# Notebook: a minibinder against a PaaI family thioesterase

Target sequence, PaaI family thioesterase (possibly one domain of it): MSTATSVADNDIPAGFHPLEQGGPYFQALGPVYAKRQPDGTALMGLRIEAKHTNMLGVTHGGMLATLADSALGMNVSMLRQPRQHLVTVSLSVDYLSAAQPGDWLEAHVTVRRQGRQLAFAECLLRVGERVMLRASGVFSVTGRPRHIG

Starting design, a 92-residue minibinder: SEAFDLGEFVFEIIDTAEEEGVDLNDKKEASKRFYAFAKDIKKKEYPELDEDKVDRAMEKLFSEGGLIFKLDVSKPGDQLKILNEVREIAAN

Here is the predicted structure of the unmutated complex.
């Protein structure tokens, strides 16, 4: 158990490392972190701050959707060999509970199918055991050789 | 959701047909093979999908007059056309 990095108020949970990728829109949510899982997927996490809240002081639904989309895409992409460019073609989101500033938010992804045309994945955003959001995403695989048809 | 699962099912059929080298220029034979793949895939991986919705999706997409023969599944816009048909079927 690491004692150096995981228990202070602003500390990031053990095993999470900064993400420096994702483009300027995604980085505006930052800092964002990732942790590799034994099953080959990666968790994506962030500490919710005041900048992530709406007028009511709760976490903005659009921010949650952006994190979900990014986590889904990252996991689909990183599990493909070779890596291929992906485009989101569908994102469906159910908002289940509110998250607050100070919460450590984690995206947990299950990749359902890595297809030739599309990839299908699902995601839960959690604070501890509470589920804030459930999402499903469909991603088009770009740059692949085409089905004759 | 049912729309998500039906979409996954449909695209697994498409992927299987590509892997098996199905020739879309022979619409009758291709359609026959799509239906054969669908039967196996549904039984093995999607036993809980509504059979009426599967039948309607197969007719709309993979019959001899089906949408699969009128588009290019490599293009995101055409992928979305298929997904939208699936969503309408799942909702009704």
């Amino acid at each position: 158990m690491s004692t150096a990095t995981s228990v202070a108020d602003n500390d990031i949970p053990a095993g999470f490392h900064p993400l420096e990728q994702g483009g300027p829109y995604f980085q505006a949510l930052g800092p964002v972190y990732a942790k590799r899982q034994p099953d080959g997927t990666a968790l994506m996490g962030l500490r919710i701050e005041a900048k992530h809240t709406n007028m009511l002081g709760v976490t903005h639904g659009g921010m949650l959707a952006t994190l979900a989309d990014s986590a889904l895409g990252m996991n689909v992409s990183m599990l493909r060999q070779p890596r291929q460019h992906l485009v989101t073609v569908s994102l469906s989101v159910d908002y289940l509970s509110a998250a607050q500033p100070g919460d450590w938010l984690e995206a947990h992804v299950t990749v359902r199918r890595q297809g030739r045309q599309l990839a299908f994945a699902e995601c839960l955003l959690r604070v501890g055991e509470r589920v804030m959001l459930r999402a499903s995403g469909v991603f088009s695989v770009t740059g692949r050789p085409r089905h004759i048809g | 959701s049912e729309a998500f699962d039906l979409g996954e099912f449909v695209f697994e059929i498409i992927d299987t047909a590509e892997e098996e080298g199905v020739d879309l220029n022979d619409k009758k034979e291709a359609s026959k093979r799509f239906y054969a793949f669908a039967k196996d895939i549904k039984k093995k991986e999607y036993p809980e999908l509504d059979e009426d919705k599967v039948d309607r999706a197969m007719e709309k997409l993979f019959s001899e007059g089906g949408l699969i023969f009128k588009l290019d599944v490599s293009k995101p816009g055409d992928q979305l056309k298929i997904l939208n048909e699936v969503r309408e079927i799942a909702a009704n």

## The site and the starting interface

PaaI family thioesterases are hotdog-fold enzymes that cleave thioester bonds, typically in coenzyme A conjugates. The binder sat against a patch of the target built mostly from strands. On one side, target residues R112, R113 and R116 gave the patch a strong positive charge. Beside them lay a less polar stretch with L118, F120, A121 and V138, and further along were V87, V89, S90 and S140. The loop residues G115, Q117, T142 and G143 completed the surface.

The binder met this patch mainly with helix 1. Its F4 lay against R112, F120, A121, E122, S136 and V138, and its F11 covered Q117, L118 and F120. A row of acids faced the arginines: D5 and E8 paired with R112, E12 and D15 with R113, and E18 with R116. Helix 4 added a second, smaller contact, where P76 touched S140, Q79 hydrogen-bonded to S140, L83 met L118, and R87 hydrogen-bonded to S90.

Nothing here was measured: the structures and the binding outcomes alike are computed predictions. Each design was compared with the template, meaning the best design so far, and replaced it only if it was predicted to be better.

## F4L

Mutation F4L, near the start of helix 1, was computed to be favorable, and L4 entered the template. The phenylalanine had touched six target residues, from R112 across to V138. The smaller leucine kept only R112. Elsewhere, the binder's L83 gained contact with F120, while D15 no longer touched G115. A shorter contact list would not suggest a gain, so the contacts do not explain this result.

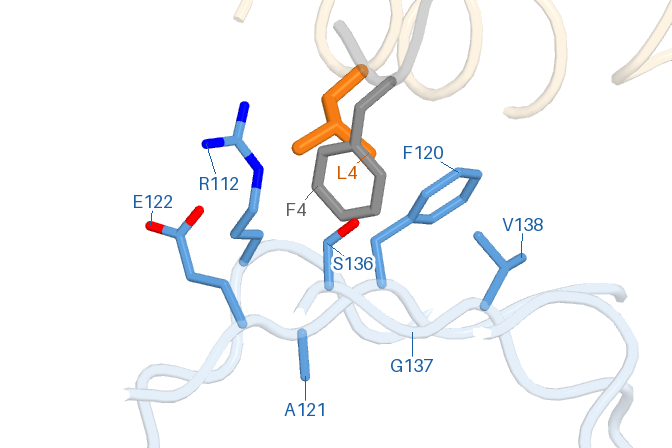
Close-up of F4L, with the old side chain in gray, the new one in orange and target residues R112, F120, A121, E122, S136, G137 and V138 in blue. These views use one predicted model apiece and draw its polar contacts as dashes; the discussion ignores those that don't recur across predictions.

## S74Q

Mutation S74Q, in the loop before helix 4, left the modelled interaction about as strong as before, and the template kept S74. Serine had rested against the target's R146, and the longer glutamine did the same. Both side chains are polar and uncharged, which may be why the exchange mattered so little.

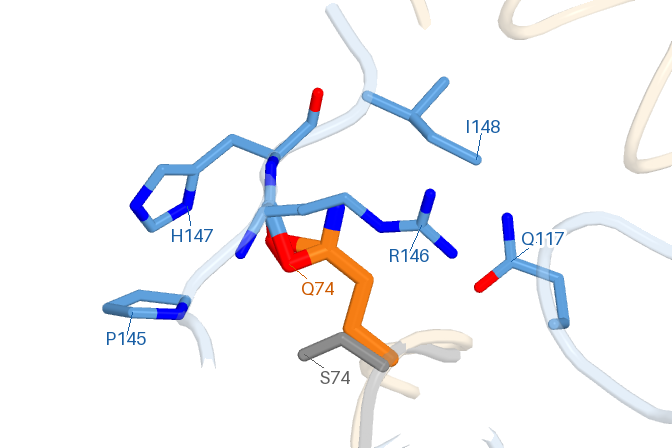
Close-up of S74Q, with target residues Q117, P145, R146, H147 and I148.

## E8N

With mutation E8N, one helical turn after position 4, the modelled interaction got much weaker, and the template kept E8. The glutamate had formed a salt bridge with R112 and also lay against R113 and F120. With N8, the prediction no longer placed the binder with confidence, so no new contacts can be read. Asparagine is shorter and uncharged, and probably could not replace either the charge pairing or the reach of glutamate.

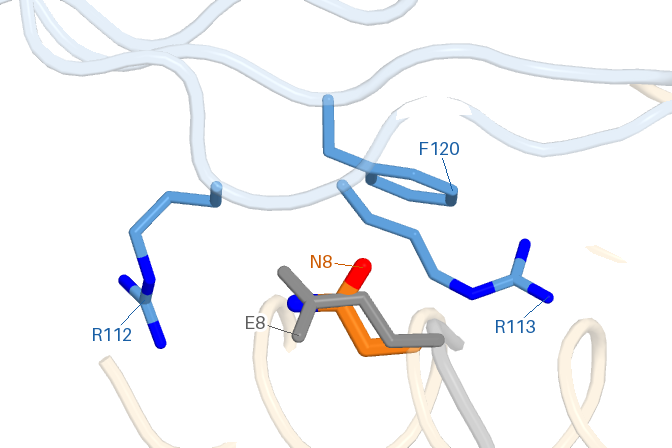
Close-up of E8N, with target residues R112, R113 and F120.

## L4F + E8M

The double mutation L4F + E8M was predicted to stabilize the complex, and both changes entered the template. F4 regained the broad contact of the starting design, touching R112, F120, A121, E122, S136 and V138. M8 gave up the salt bridge with R112 but still lay against R112, R113 and F120. Nearby, D15 touched G115 again, and E19 lost a salt bridge with R116. Methionine is long and nonpolar, which may suit a spot beside F120, but the two mutations came together and the gain cannot be assigned to either.

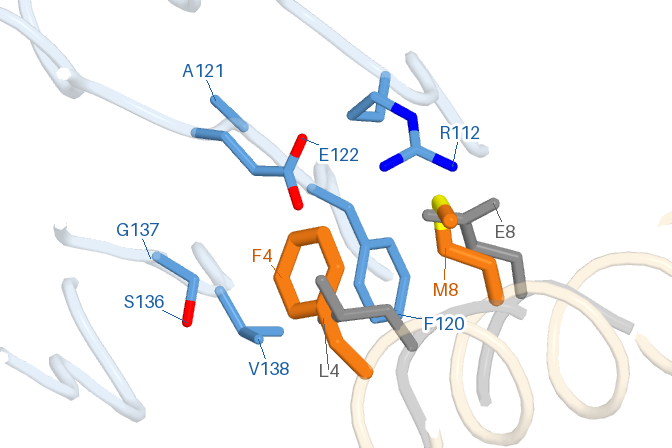
Close-up of L4F + E8M, with target residues R112, F120, A121, E122, S136, G137 and V138.

## P76I

Mutation P76I, at the start of helix 4, was computed to be favorable, and I76 entered the template. Proline had touched only S140. Isoleucine kept that contact and added V87 and G143. Two contacts were lost elsewhere, D15 with G115 and L83 with F120. The likely benefit was size: a larger nonpolar side chain could cover more of the target here, including the nonpolar V87.

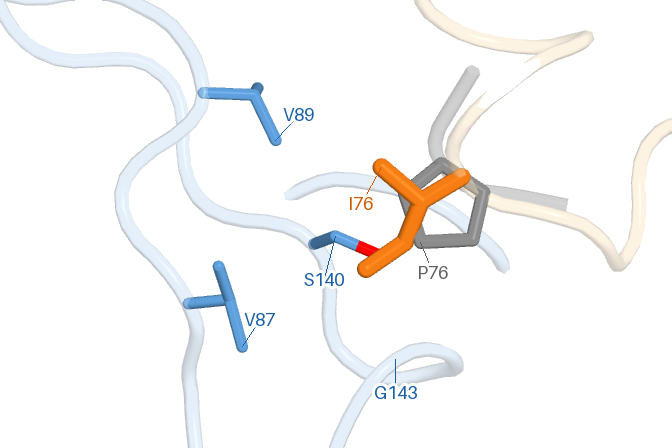
Close-up of P76I, with target residues V87, V89, S140 and G143.

## E12L + L80I

The double mutation E12L + L80I was predicted to be neutral, and the template stayed as it was. In helix 1, E12 had both touched R113 and formed a salt bridge with it; L12 kept the touch and lost the charge pairing. In helix 4, L80 and its replacement I80 both met V89. The second exchange swapped one nonpolar side chain for another of the same size, so little change would be expected from it. Since the two were tested together, opposing small effects cannot be ruled out.

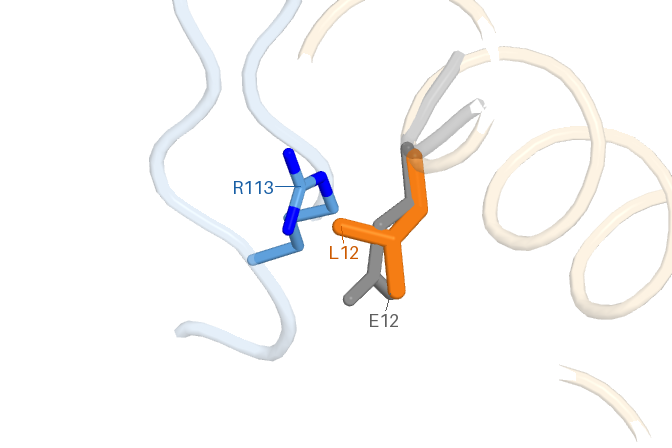
Close-up of E12L, with target residue R113.

## D15N

Mutation D15N was predicted to destabilize the complex, and D15 stayed in the template. The aspartate, midway along helix 1, formed a salt bridge with R113 and its side chain hydrogen-bonded to the backbone of R116. N15 kept the bond to that backbone and hydrogen-bonded to R113 and Q117 as well. Several neighbors also gained contacts: V73 and Q79 with Q117, and I76 with V89. What was missing was the negative charge, which probably counted for more among these arginines than the extra hydrogen bonds.

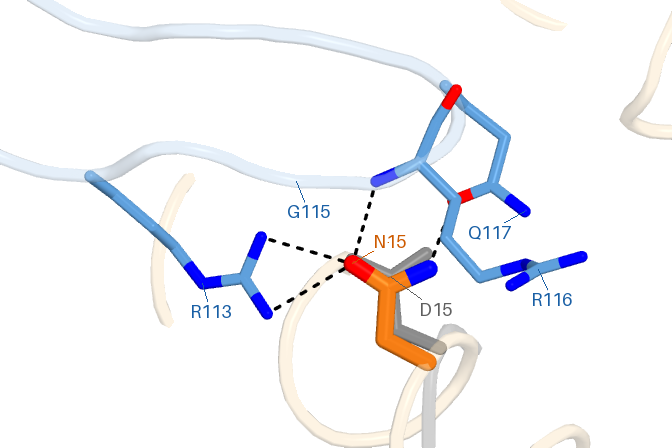
Close-up of D15N, with target residues R113, G115, R116 and Q117.

## G7A + Q79Y

With the double mutation G7A + Q79Y, the modelled interaction got weaker, and neither change was kept. On helix 1, G7 had only grazed F120, and A7 made a fuller contact with it. On helix 4, Q79 had touched L118 and hydrogen-bonded to S140 and T142; Y79 touched Q117, L118 and S140 but kept only the bond to S140. Around them, F11 and E18 each lost a contact with Q117, and I76 lost V87. The bulk of tyrosine may have disturbed these neighbors, though the pair was not separated.

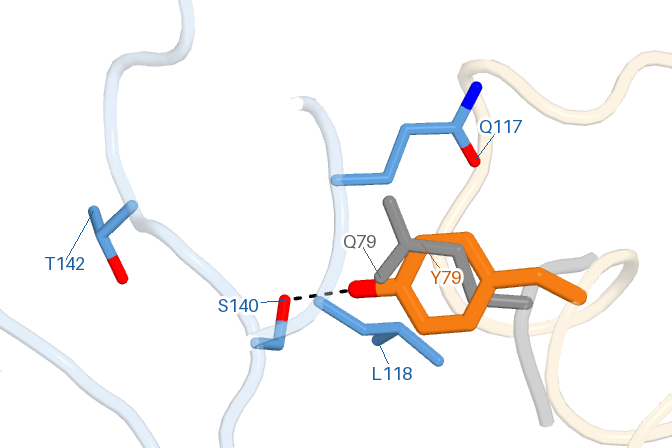
Close-up of Q79Y, with target residues Q117, L118, S140 and T142.

## E12Q + S74A

The double mutation E12Q + S74A made no clear difference to the predicted binding, and the template was unchanged. Q12 still touched R113 but lost the salt bridge. At position 74, the hydrogen bond from the binder's backbone to T142 disappeared, and A74 only brushed Q117. As with E12L, losing the charge at position 12 came at no visible cost, perhaps because other acids still faced the arginines.

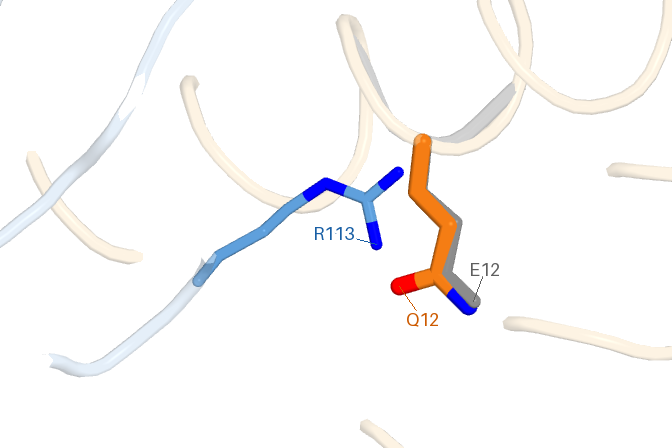
Close-up of E12Q, with target residue R113.

## F4W

Mutation F4W was computed to be unfavorable, and F4 remained in the template. The contacts hardly moved: W4 still met R112, F120, A121, S136 and V138, exchanging E122 for G137. Tryptophan is also aromatic but bulkier, and may simply have been too large for this spot. The contact list alone does not show why.

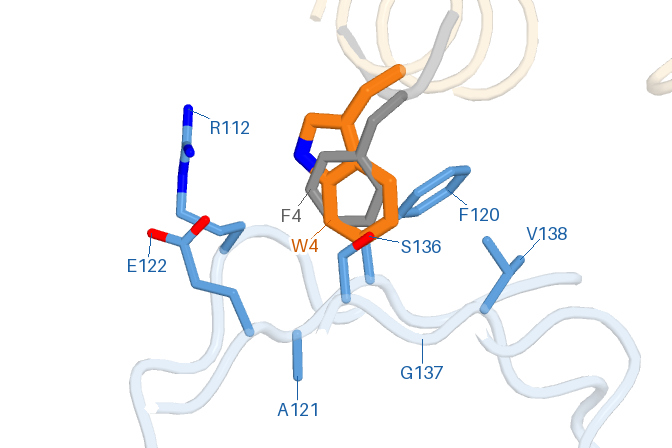
Close-up of F4W, with target residues R112, F120, A121, E122, S136, G137 and V138.

## E19Q

Mutation E19Q, toward the end of helix 1, was predicted to be neutral, and the template kept E19. The glutamate had touched R116 and formed a salt bridge with it; Q19 kept only the touch. The neighboring E18 also paired with R116, which may have made the second charge dispensable.

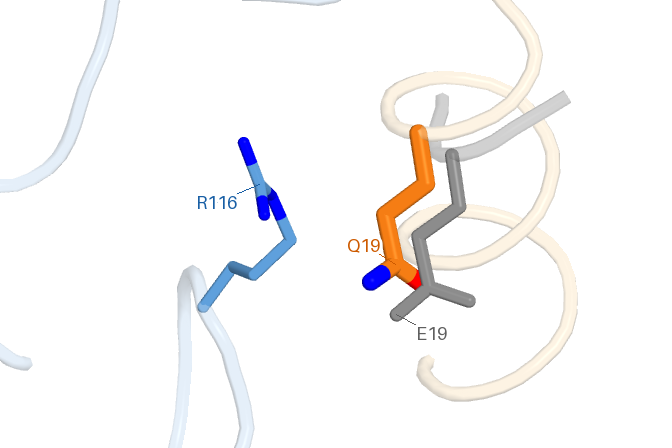
Close-up of E19Q, with target residue R116.

## D15T

Mutation D15T was predicted to destabilize the complex strongly, and D15 stayed. T15 lost both the salt bridge with R113 and the hydrogen bond to the backbone of R116, and only grazed G115, R116 and Q117. The surrounding contacts shifted just as they had with D15N, yet the predicted loss was larger. N15 had lost the charge but kept its hydrogen bonds, whereas T15 lost both, which fits the order of the two results.

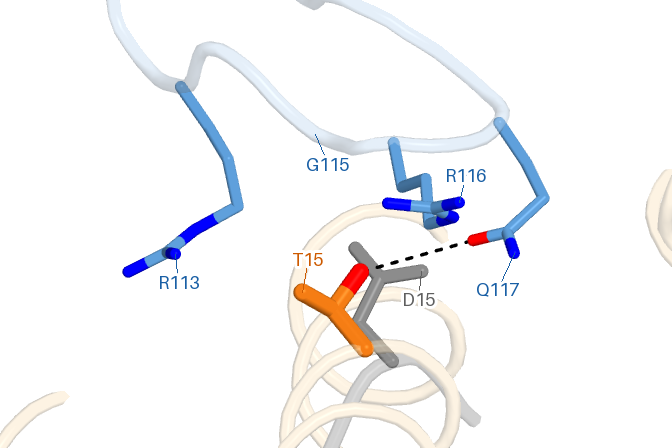
Close-up of D15T, with target residues R113, G115, R116 and Q117.

## F11Y + Q79Y

With the double mutation F11Y + Q79Y, the modelled interaction got much weaker, and the template was unchanged. F11 had covered Q117, L118 and F120; Y11 kept the last two. Y79 touched Q117 and L118 but lost the hydrogen bonds of Q79 to S140 and T142. I76 also lost its contacts with V87 and S140. Tyrosine adds a polar hydroxyl where F11 faced mostly nonpolar residues, which may have hurt, but the share of each mutation is unknown.

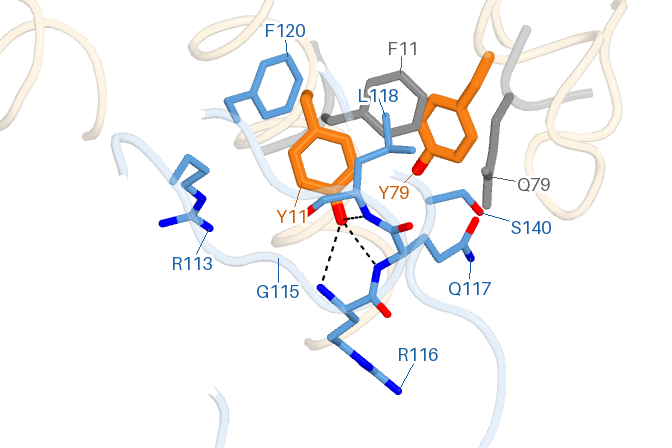
Close-up of F11Y + Q79Y, with target residues R113, G115, R116, Q117, L118, F120 and S140.

## S74A

Mutation S74A, now on its own, was predicted to be neutral, and S74 stayed. The backbone hydrogen bond to T142 was lost again, and A74 only brushed Q117 and R144. That bond seems to have added little to the predicted binding.

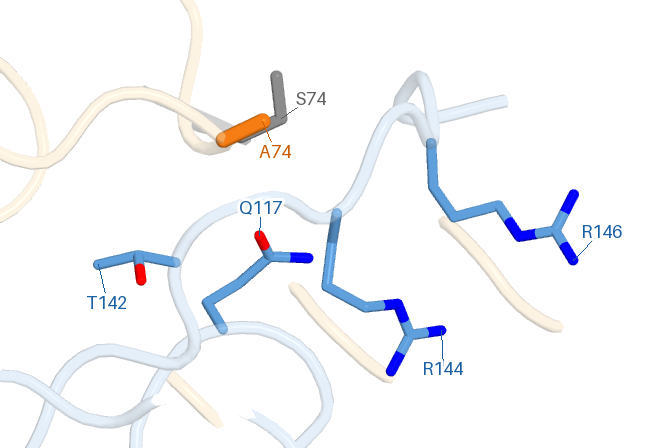
Close-up of S74A, with target residues Q117, T142, R144 and R146.

## F11K

Mutation F11K was computed to be highly unfavorable, and the template kept F11. The phenylalanine had covered Q117, L118 and F120 from the middle of helix 1. With K11, the model gave no trustworthy placement of the binder, so its contacts cannot be described. A positive charge is a poor match for L118 and F120, and the nearby arginines would be expected to repel it.

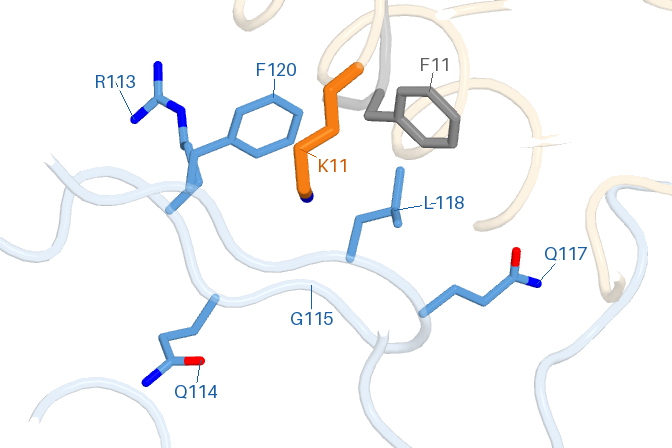
Close-up of F11K, with target residues R113, Q114, G115, Q117, L118 and F120.

## E18D

Mutation E18D left the predicted binding about the same, and E18 stayed. The shorter aspartate kept the salt bridge with R116 but lost the closer packing against it and the hydrogen bond to Q117. Keeping the charge may have been enough here.

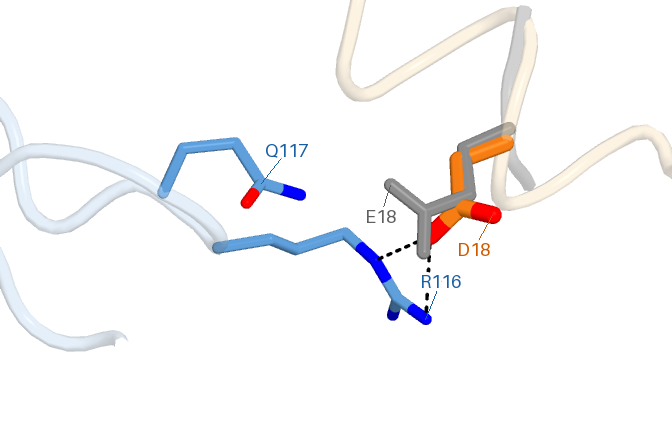
Close-up of E18D, with target residues R116 and Q117.

## M8Q + I76V

The double mutation M8Q + I76V was predicted to destabilize the complex, and the template kept M8 and I76. Q8 still met F120 but lost R112 and R113. V76 lost V87 and G143, and only skimmed V89 and S140. One side chain became more polar and the other smaller, and either change could have contributed.

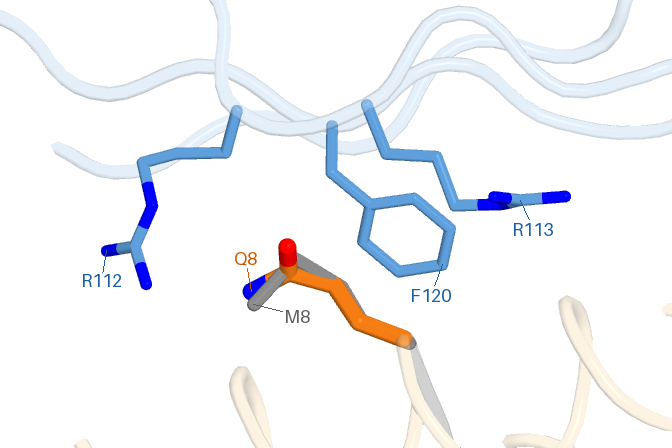
Close-up of M8Q, with target residues R112, R113 and F120.

## The best design

The best design was the one that arose with P76I. It differed from the starting design by E8M + P76I, since position 4 had returned to phenylalanine, and its modelled interaction was far stronger than that of the start.

Final design: SEAFDLGMFVFEIIDTAEEEGVDLNDKKEASKRFYAFAKDIKKKEYPELDEDKVDRAMEKLFSEGGLIFKLDVSKIGDQLKILNEVREIAAN

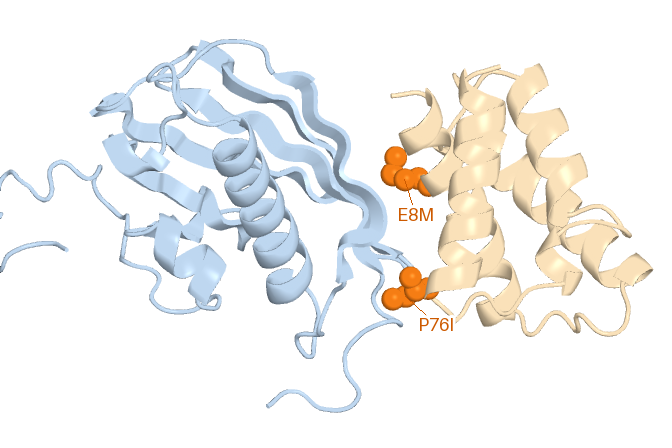
The whole final complex, with the target in pale blue, the binder in pale orange and the side chains that differ from the start as orange spheres.

## What this target wants from a binder

The predictions favor a helix that brings both nonpolar side chains and a well-placed acid to the patch. At its center, position 11 should hold phenylalanine against L118 and F120. Lysine was strongly unfavorable there, and tyrosine is doubtful, having failed only alongside Q79Y. Position 15 needs an acid facing R113 and R116, as both uncharged replacements were predicted to weaken binding.

Position 8 appears to want a long side chain that reaches R112, R113 and F120. Asparagine was much worse than glutamate, and methionine is the best supported choice, although both its arrival and its replacement by glutamine came with other changes. Position 4 suits a nonpolar side chain, but not one as large as tryptophan. Leucine beat phenylalanine while E8 was present, and the two were never compared directly beside M8.

On helix 4, position 76 favors isoleucine over proline for its reach to V87, S140 and G143; valine looks less suitable, with the doubt of a paired test. Glutamine is the safer choice at position 79, since both designs with tyrosine there were worse, though each carried a second mutation.

Other positions leave more freedom. Positions 12 and 19 tolerated loss of charge, position 18 tolerated a shorter acid, and position 74 accepted small or polar side chains. The things to avoid are a positive charge in the center of the helix, the loss of the acid at position 15, and extra bulk at position 4.